Scientist: The binder covers a patch of helix, strand and loop on a transcriptional regulator of the HxlR family from Bacteroidota, possibly one domain of the protein.

The target sequence is MQVVEIIMKEIKKRSGCPVSSSLDLFGDKWSLLIVRDLMYYKKCTYGDFLKSDEKIATNILAARLSTLEDAGIIVKLDHPESKVKFLYQLSEKGINLLPVLIEMYIWGEKYFMLSEHHIEFLKEIKKDKQAFIDKLTGKMKKAIVSK

The starting design, a 94-residue minibinder, is SEEVEEELEEIVEEYYDIMRIIYRDHAELFEKLLNDEGASEEDLRELLEDFYEIMGDLLEEYVDQVERFAEENGIDLDAEEVKAEFLAEFLALL

Here is the predicted structure of the unmutated complex.
């Protein structure tokens, strides 16, 4: 029974198109925001994610974290300072979503009004996009906890 | 109709799947806590409180979603029966 349930929880593919497959995994409103929070806002526990400005509901958060973990985008670890929480961390696969998020941010800047701190953040990216990506990726990969 | 009934069943099963996810995660933490010689009664109480708070939030969201669906489709639902079915499924996990 458990083996059948595990197999049936694999991501269902609609086609062989990589864009379609990516959307099957993180094309909802919430999955990439969880990744953003792990990258930029140092949010790493269930309680942290609940405090997002977008106000994710309990059921949605639980489902999204489970899907992202099953897909190998995040890992669930024992929390180093609490026996009653998990710590969530991006995997290397998850860190490789940074360029996708950066392009979404740049695209959004063209069509949406930004607050002042988002304008400043975008300035840093536009200075040298690849350097920004490399620096943040390197920082996150150094922070990966083996074990 | 048959389509409406199928859609309601999908909503219910989605919430039961989420209930199982929350239970699995907390069951793992409870097991680790019970096997940890350094664990305190405060740790156990905190974990139990967190678990029941999250399950309570899920129940509230479940009831709201099912009642909204019923209103939109003209279904007459007993709110206490909806809660009782959720709780029965929860107790089956324990």
């Amino acid at each position: 029974m458990q083996v059948v349930e595990i197999i049936m929880k694999e991501i269902k593919k609609r086609s062989g198109c990589p864009v379609s497959s990516s959307l099957d995994l993180f094309g909802d409103k919430w999955s990439l925001l969880i990744v953003r929070d792990l990258m930029y806002y140092k949010k790493c526990t269930y309680g942290d994610f609940l405090k997002s400005d977008e106000k994710i509901a309990t059921n949605i958060l639980a489902a999204r974290l489970s899907t992202l973990e099953d897909a190998g985008i995040i890992v669930k670890l024992d929390h180093p300072e609490s026996k009653v929480k998990f710590l969530y961390q991006l995997s290397e696969k998850g860190i490789n979503l940074l360029p996708v998020l950066i392009e979404m941010y740049i695209w959004g800047e063209k069509y949406f009004m930004l607050s002042e701190h988002h304008i400043e953040f975008l300035k840093e990216i536009k200075k040298d996009k690849q350097a920004f990506i490399d620096k943040l990726t390197g920082k996150m990969k150094k922070a990966i906890v083996s074990k | 109709s048959e389509e409406v009934e199928e859609e309601l069943e999908e909503i219910v099963e989605e919430y039961y799947d989420i209930m199982r996810i929350i239970y699995r995660d907390h069951a793992e933490l409870f097991e680790k806590l019970l096997n940890d010689e350094g664990a305190s009664e405060e740790d156990l109480r905190e974990l139990l409180e967190d678990f029941y708070e999250i399950m309570g939030d899920l129940l509230e969201e479940y009831v709201d979603q099912v009642e909204r669906f019923a209103e939109e489709n003209g279904i007459d639902l007993d709110a206490e029966e909806v809660k009782a079915e959720f709780l029965a499924e929860f107790l089956a996990l324990l």

How do they meet?

Colleague: The binder's first two helices lie across the target's helical T58, N59, A62 and S66, reaching its strand residues K76, D78 and F86 and its K83 to K85 loop. All structures and binding effects here are computed predictions; none is measured. Each trial makes swaps in the binder and is compared with the parent, the best design so far.

Scientist: What does L29A do?

Colleague: It is expected to reduce affinity greatly. The binder's L29 rests against the target's V84, K85 and F86, and with alanine no reliable complex is predicted. The shorter side chain probably leaves this largely nonpolar patch unfilled.

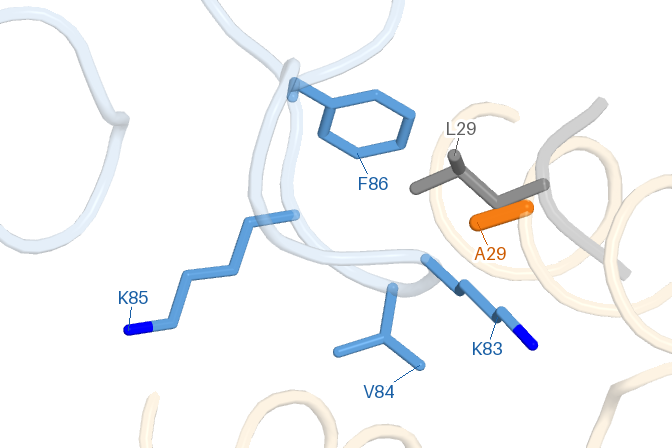
L29A beside target K83, V84, K85 and F86, with the old side chain gray, the new one orange and target residues blue. The close-ups each come from a single predicted structure, whose polar contacts are dashed; the discussion ignores those that don't recur across predictions.

Scientist: And I21L?

Colleague: Predicted affinity hardly moves. Leucine lies against the target's S66 as isoleucine does, so either shape seems to fit. The binder's E28 loses its salt bridge to target K76 without evident cost. The parent stays.

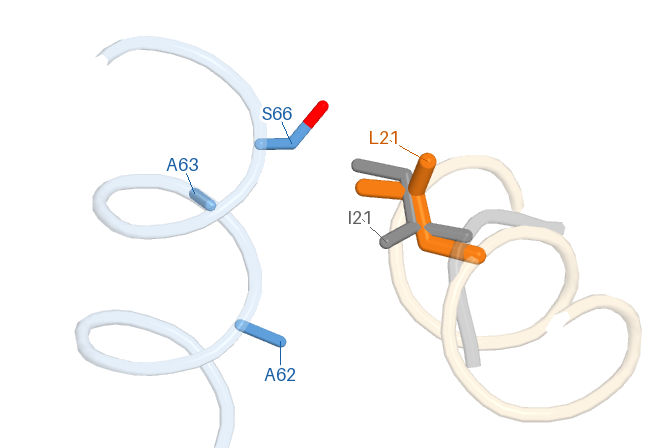
I21L near target A62, A63 and S66.

Scientist: What about I22L, G38N, D57H and E61D together?

Colleague: A large loss of affinity is expected, with no dependable binding arrangement. In the parent, I22 touches target A62, G38's backbone bonds to target K83, and D57 touches target T58. The binder's E61 hydrogen-bonds to the backbone of target T58 and N59, which a shorter aspartate might not reach, but any of the swaps could be responsible.

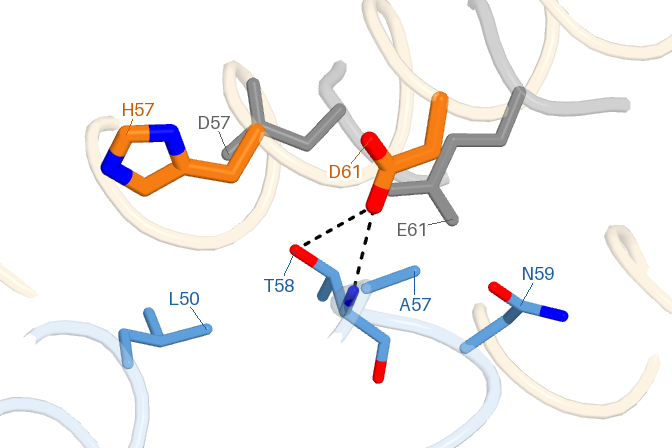
E61D and D57H near target A57, T58 and N59.

Scientist: Suppose we make K32I, L33R, D36E and E61A.

Colleague: These are expected to reduce affinity sharply, and the binder finds no convincing placement. Isoleucine cannot keep K32's salt bridge to target D78, nor alanine E61's hydrogen bonds. L33 and D36 both meet target K83, where an incoming arginine could be repelled. The effects cannot be separated.

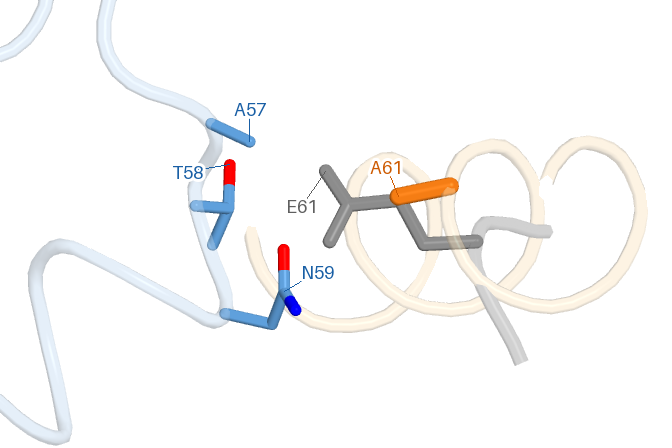
E61A beside target A57, T58 and N59.

Scientist: How about R24K, L29M, E46V and L47F?

Colleague: Predicted affinity falls steeply, leaving no trustworthy complex to inspect. The binder's R24 has no steady partner, but its L29, E46 and L47 all surround target V84. Reshaping them together may spoil that fit.

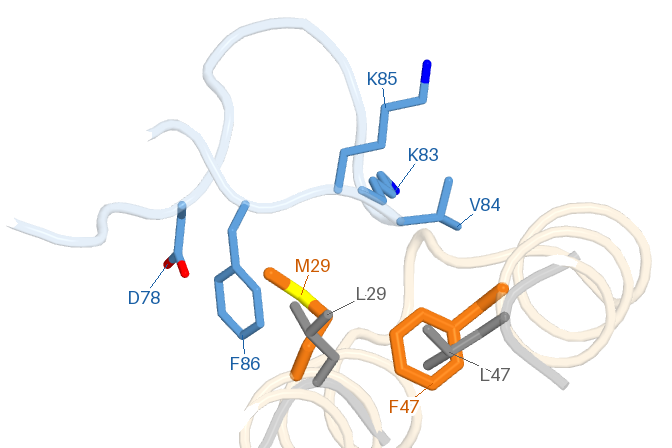
L29M and L47F near target K83, V84, K85 and F86.

Scientist: What happens with I18A alone?

Colleague: It is expected to enhance affinity, and becomes the parent. Alanine still touches the target's N59, while binder I21 gains target A62 and binder L58 gains target T58. Some contacts go, including E61's bond to the target N59 backbone. My inference is that a smaller side chain lets the helices settle together better.

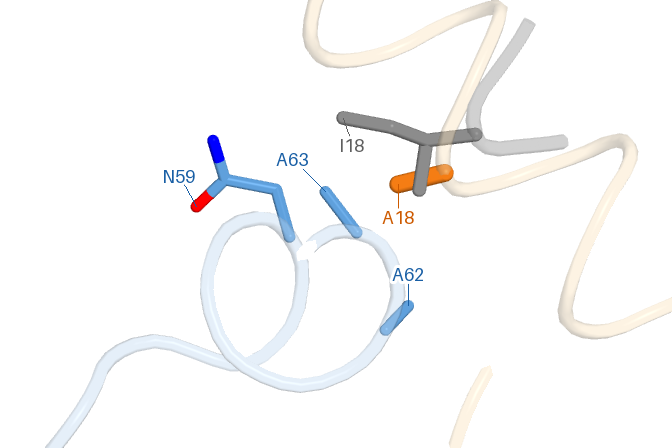
I18A near target N59, A62 and A63.

Scientist: From there, Y15N with D57N?

Colleague: The pair is expected to enhance affinity and is carried forward. Asparagine 15, like the tyrosine, touches and hydrogen-bonds to target N59, and binder position 57 only grazes target T58 either way. Such similar contacts do not explain the gain.

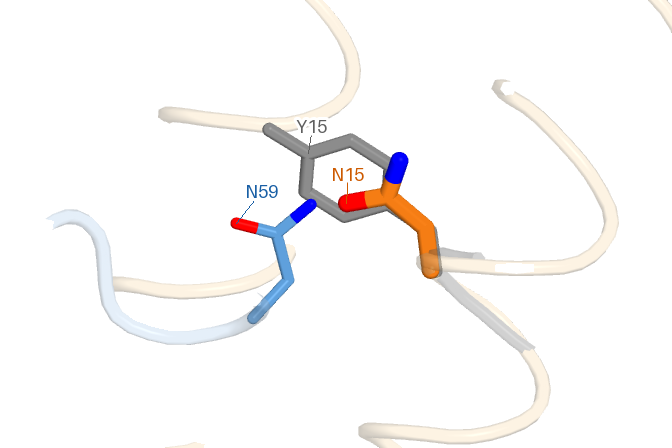
Y15N beside target N59.

Scientist: Take E14F, M19A, G38D and A79V.

Colleague: Affinity is expected to rise, so all four enter the parent. The binder's E14 hardly reaches target N59, whereas phenylalanine lies against target N59, I60 and A63. Binder positions 19 and 79 have no steady partner, and 38 only brushes target K83. Elsewhere, E61 regains its backbone bond, N15 loses packing and E28 loses its salt bridge. The ring's new nonpolar contact is a plausible cause, though it is not isolated.

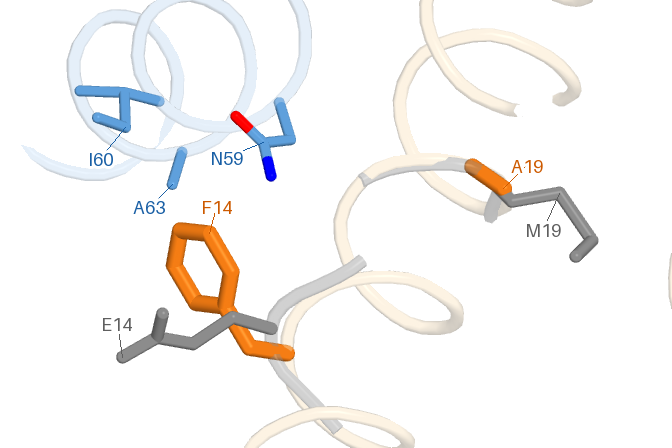
E14F and M19A with target N59, I60 and A63.

Scientist: What of I22V and D43E?

Colleague: Affinity is expected to stay level, and the parent stands. The smaller valine loosens the contact with target A62, while either acid at 43 only skims target K83 and V84. Binder N57 and L58 gain contact with target T58, perhaps compensating.

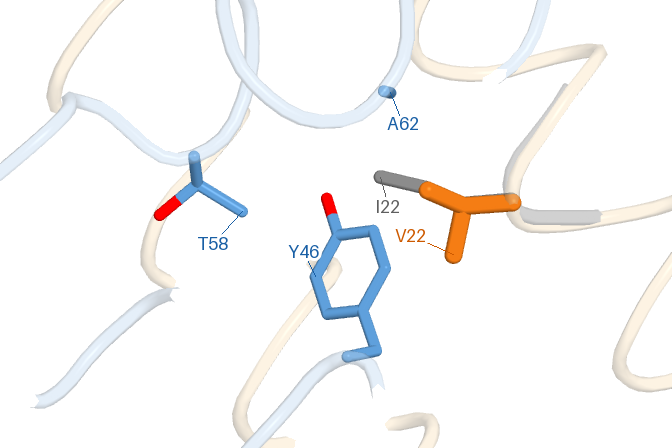
I22V near target Y46, T58 and A62.

Scientist: And F14Y, N15S, I21R and E28V?

Colleague: That set is expected to reduce affinity. Tyrosine keeps the ring's contacts, serine still bonds to target N59, and valine still meets target F86. Arginine gains a hydrogen bond to target S66 but gives up isoleucine's contact with target A62. Trading nonpolar packing for a charged group may be the cost, but the cause is uncertain.

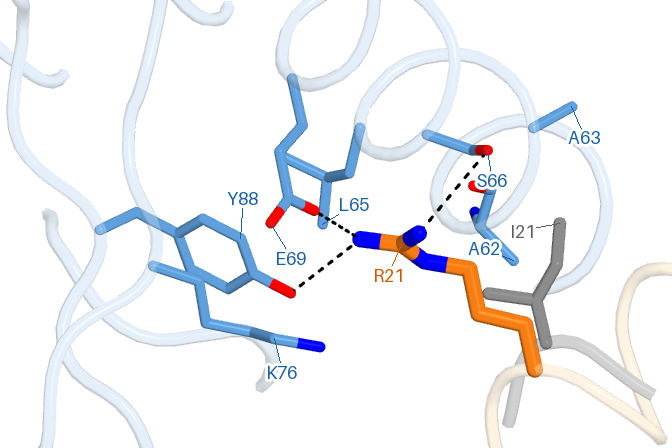
I21R among target A62, A63, S66 and K76.

Scientist: What if I22V and D43E come with K32Q and E46K?

Colleague: No appreciable change in affinity is predicted, so the parent remains. Glutamine loses the salt bridge to target D78, and binder positions 22 and 46 slacken against target A62 and V84. Meanwhile, binder E43 reaches target K83, and binder N57 and L58 reach target T58. The salt bridge seems dispensable in this setting.

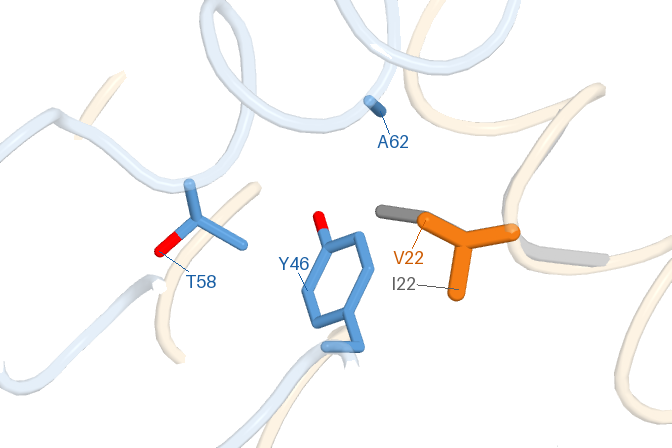
I22V with target Y46, T58 and A62.

Scientist: And D17N with D43E?

Colleague: Expected affinity is about the same, and neither is kept. Binder position 17 has no lasting contact before or after. The longer glutamate at 43 leans on target K83, apparently adding little.

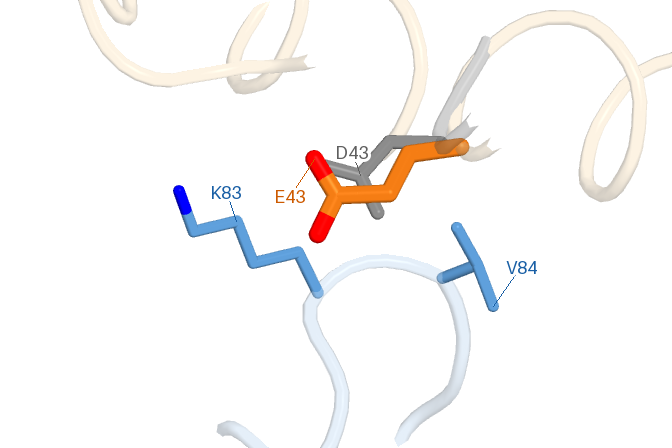
D43E beside target K83 and V84.

Scientist: How do D25Q and L29M fare?

Colleague: They are expected to reduce affinity. Neutral glutamine still touches target F86 and bonds to target Y88, but forfeits D25's salt bridge to target K76. Methionine keeps target V84 and F86 while exchanging K85 for K83. Either the missing charge or the altered packing could account for it.

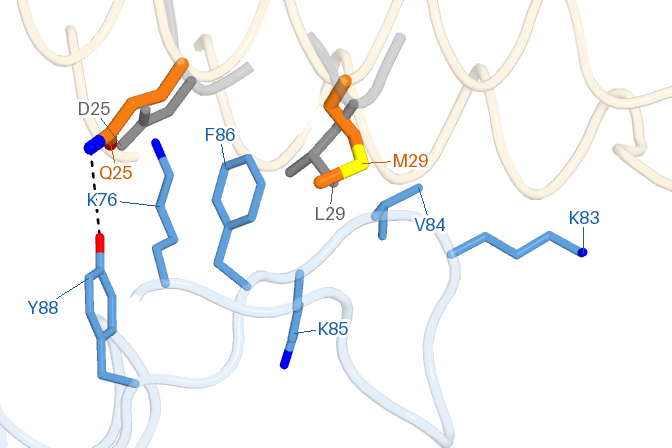
L29M and D25Q near target K76, V84, F86 and Y88.

Scientist: Consider N15P, I21V, D25E and K32Y.

Colleague: A major drop in affinity is expected, with no credible docked structure. Proline can disrupt a helix and cannot make N15's side-chain bond to target N59. Valine shortens the contact facing target A62 and S66, glutamate lengthens the partner of target K76, and tyrosine removes the charge facing target D78. No single swap can be blamed.

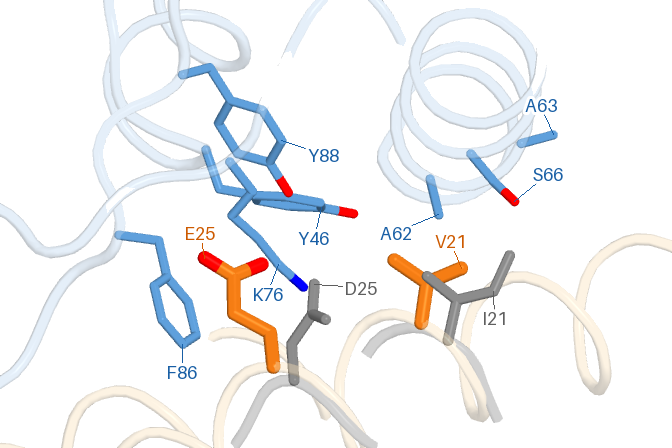
D25E and I21V near target A62, S66, K76 and F86.

Scientist: What about A18Y, D43W, E46Y and E61T?

Colleague: Together they are expected to reduce affinity severely, and the binder's position becomes uncertain. Large rings may crowd target N59 from position 18, and the target's K83 and V84 from 43 and 46. Threonine may also be too short for E61's bonds to target T58 and N59.

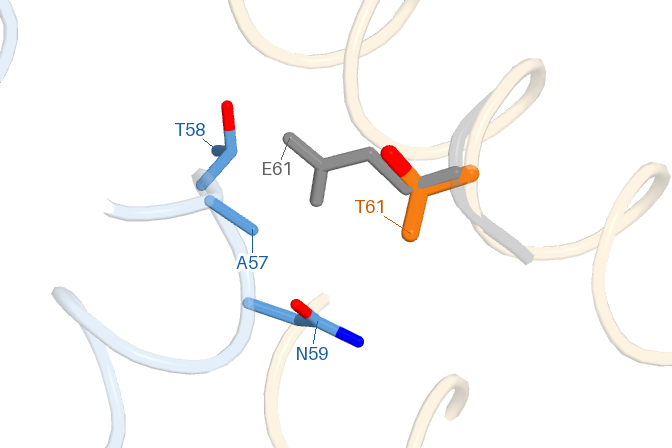
E61T beside target A57, T58 and N59.

Scientist: And A18V with Q65M?

Colleague: Lower affinity is expected. Valine still touches target N59, but methionine loses Q65's hydrogen bond to it. Binder I21 also leaves target A62, and binder R24 approaches the like-charged target K76. Bulk at 18 may be the trouble, echoing the isoleucine, although this pair cannot prove it.

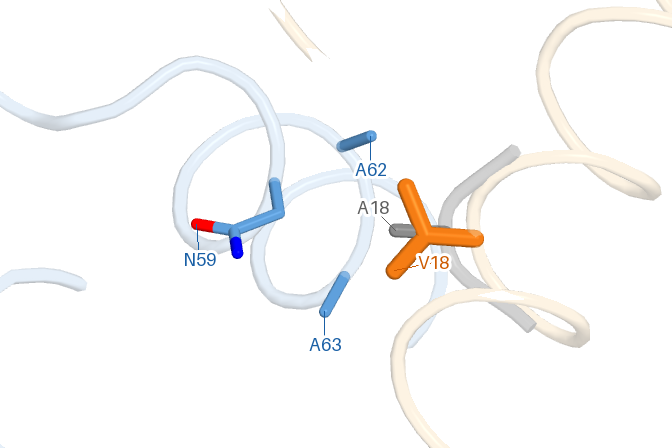
A18V near target N59, A62 and A63.

Scientist: What do N15L and D25Y do?

Colleague: They are expected to reduce affinity greatly. Leucine touches target N59 without hydrogen-bonding to it. Tyrosine spreads over target K76, F86 and Y88 and bonds to the F86 backbone, but loses D25's salt bridge, though binder E28 now pairs with that lysine. The added packing seemingly cannot replace the original polar interactions.

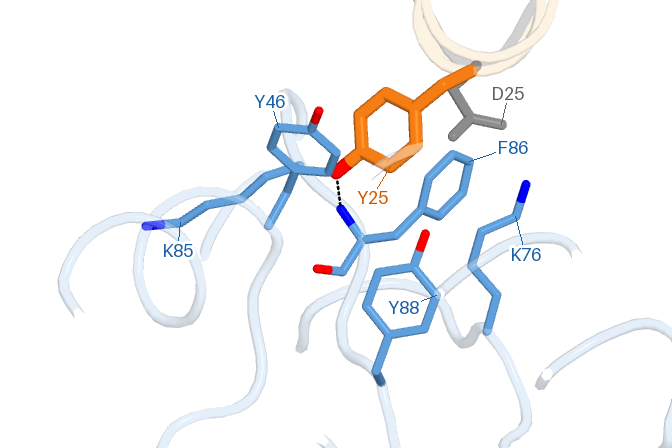
D25Y among target K76, F86 and Y88.

Scientist: And Q65E alone?

Colleague: It is expected to leave affinity essentially unchanged, and the parent holds. Glutamate loses the hydrogen bond to target N59 and scarcely touches it. That bond therefore seems minor, which points toward A18V in the earlier pair.

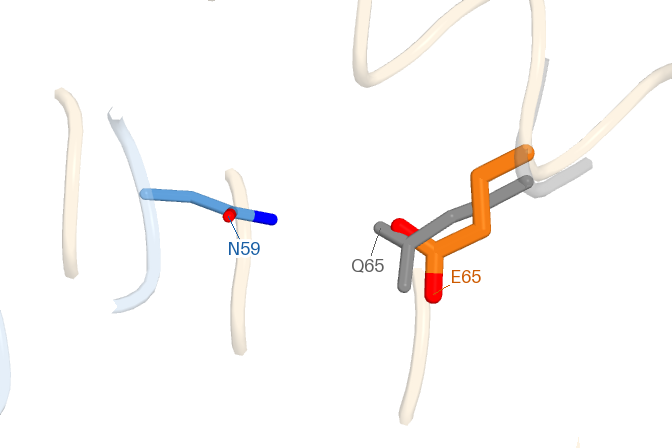
Q65E beside target N59.

Scientist: Which design is best overall?

Colleague: The one carrying E14F, Y15N, I18A, M19A, G38D, D57N and A79V. Its modelled interface is confident, and it is expected to bind far more strongly than the start.

Its sequence is SEEVEEELEEIVEFNYDAARIIYRDHAELFEKLLNDEDASEEDLRELLEDFYEIMGNLLEEYVDQVERFAEENGIDLDVEEVKAEFLAEFLALL

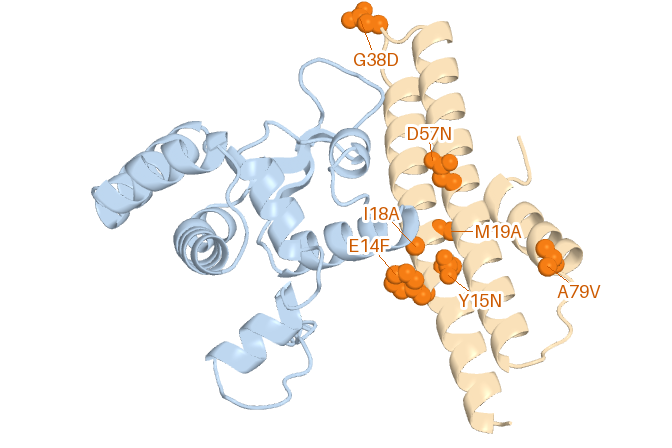
The final complex, with the target pale blue, the binder pale orange and side chains that differ from the start as orange spheres.

Scientist: So what does this target want from a binder?

Colleague: Along the target's N59 to S66 helix, the predictions favor a small residue at binder position 18 and aliphatic side chains at 21 and 22. At the target's V84 to F86 patch, they favor leucine at binder position 29. The single-swap evidence is strongest for 18 and 29.

More tentatively, they favor phenylalanine at 14 over target I60 and A63, a hydrogen-bonding side chain at 15 for target N59, aspartate at 25 for target K76, and glutamate at 61 for the backbone of target T58 and N59. The binder's salt bridge at 32 and hydrogen bond at 65 look more negotiable. The predictions argue against enlarging 18, shrinking 29, shortening 61, or trading the polar partners at 15 and 25 for hydrophobic bulk.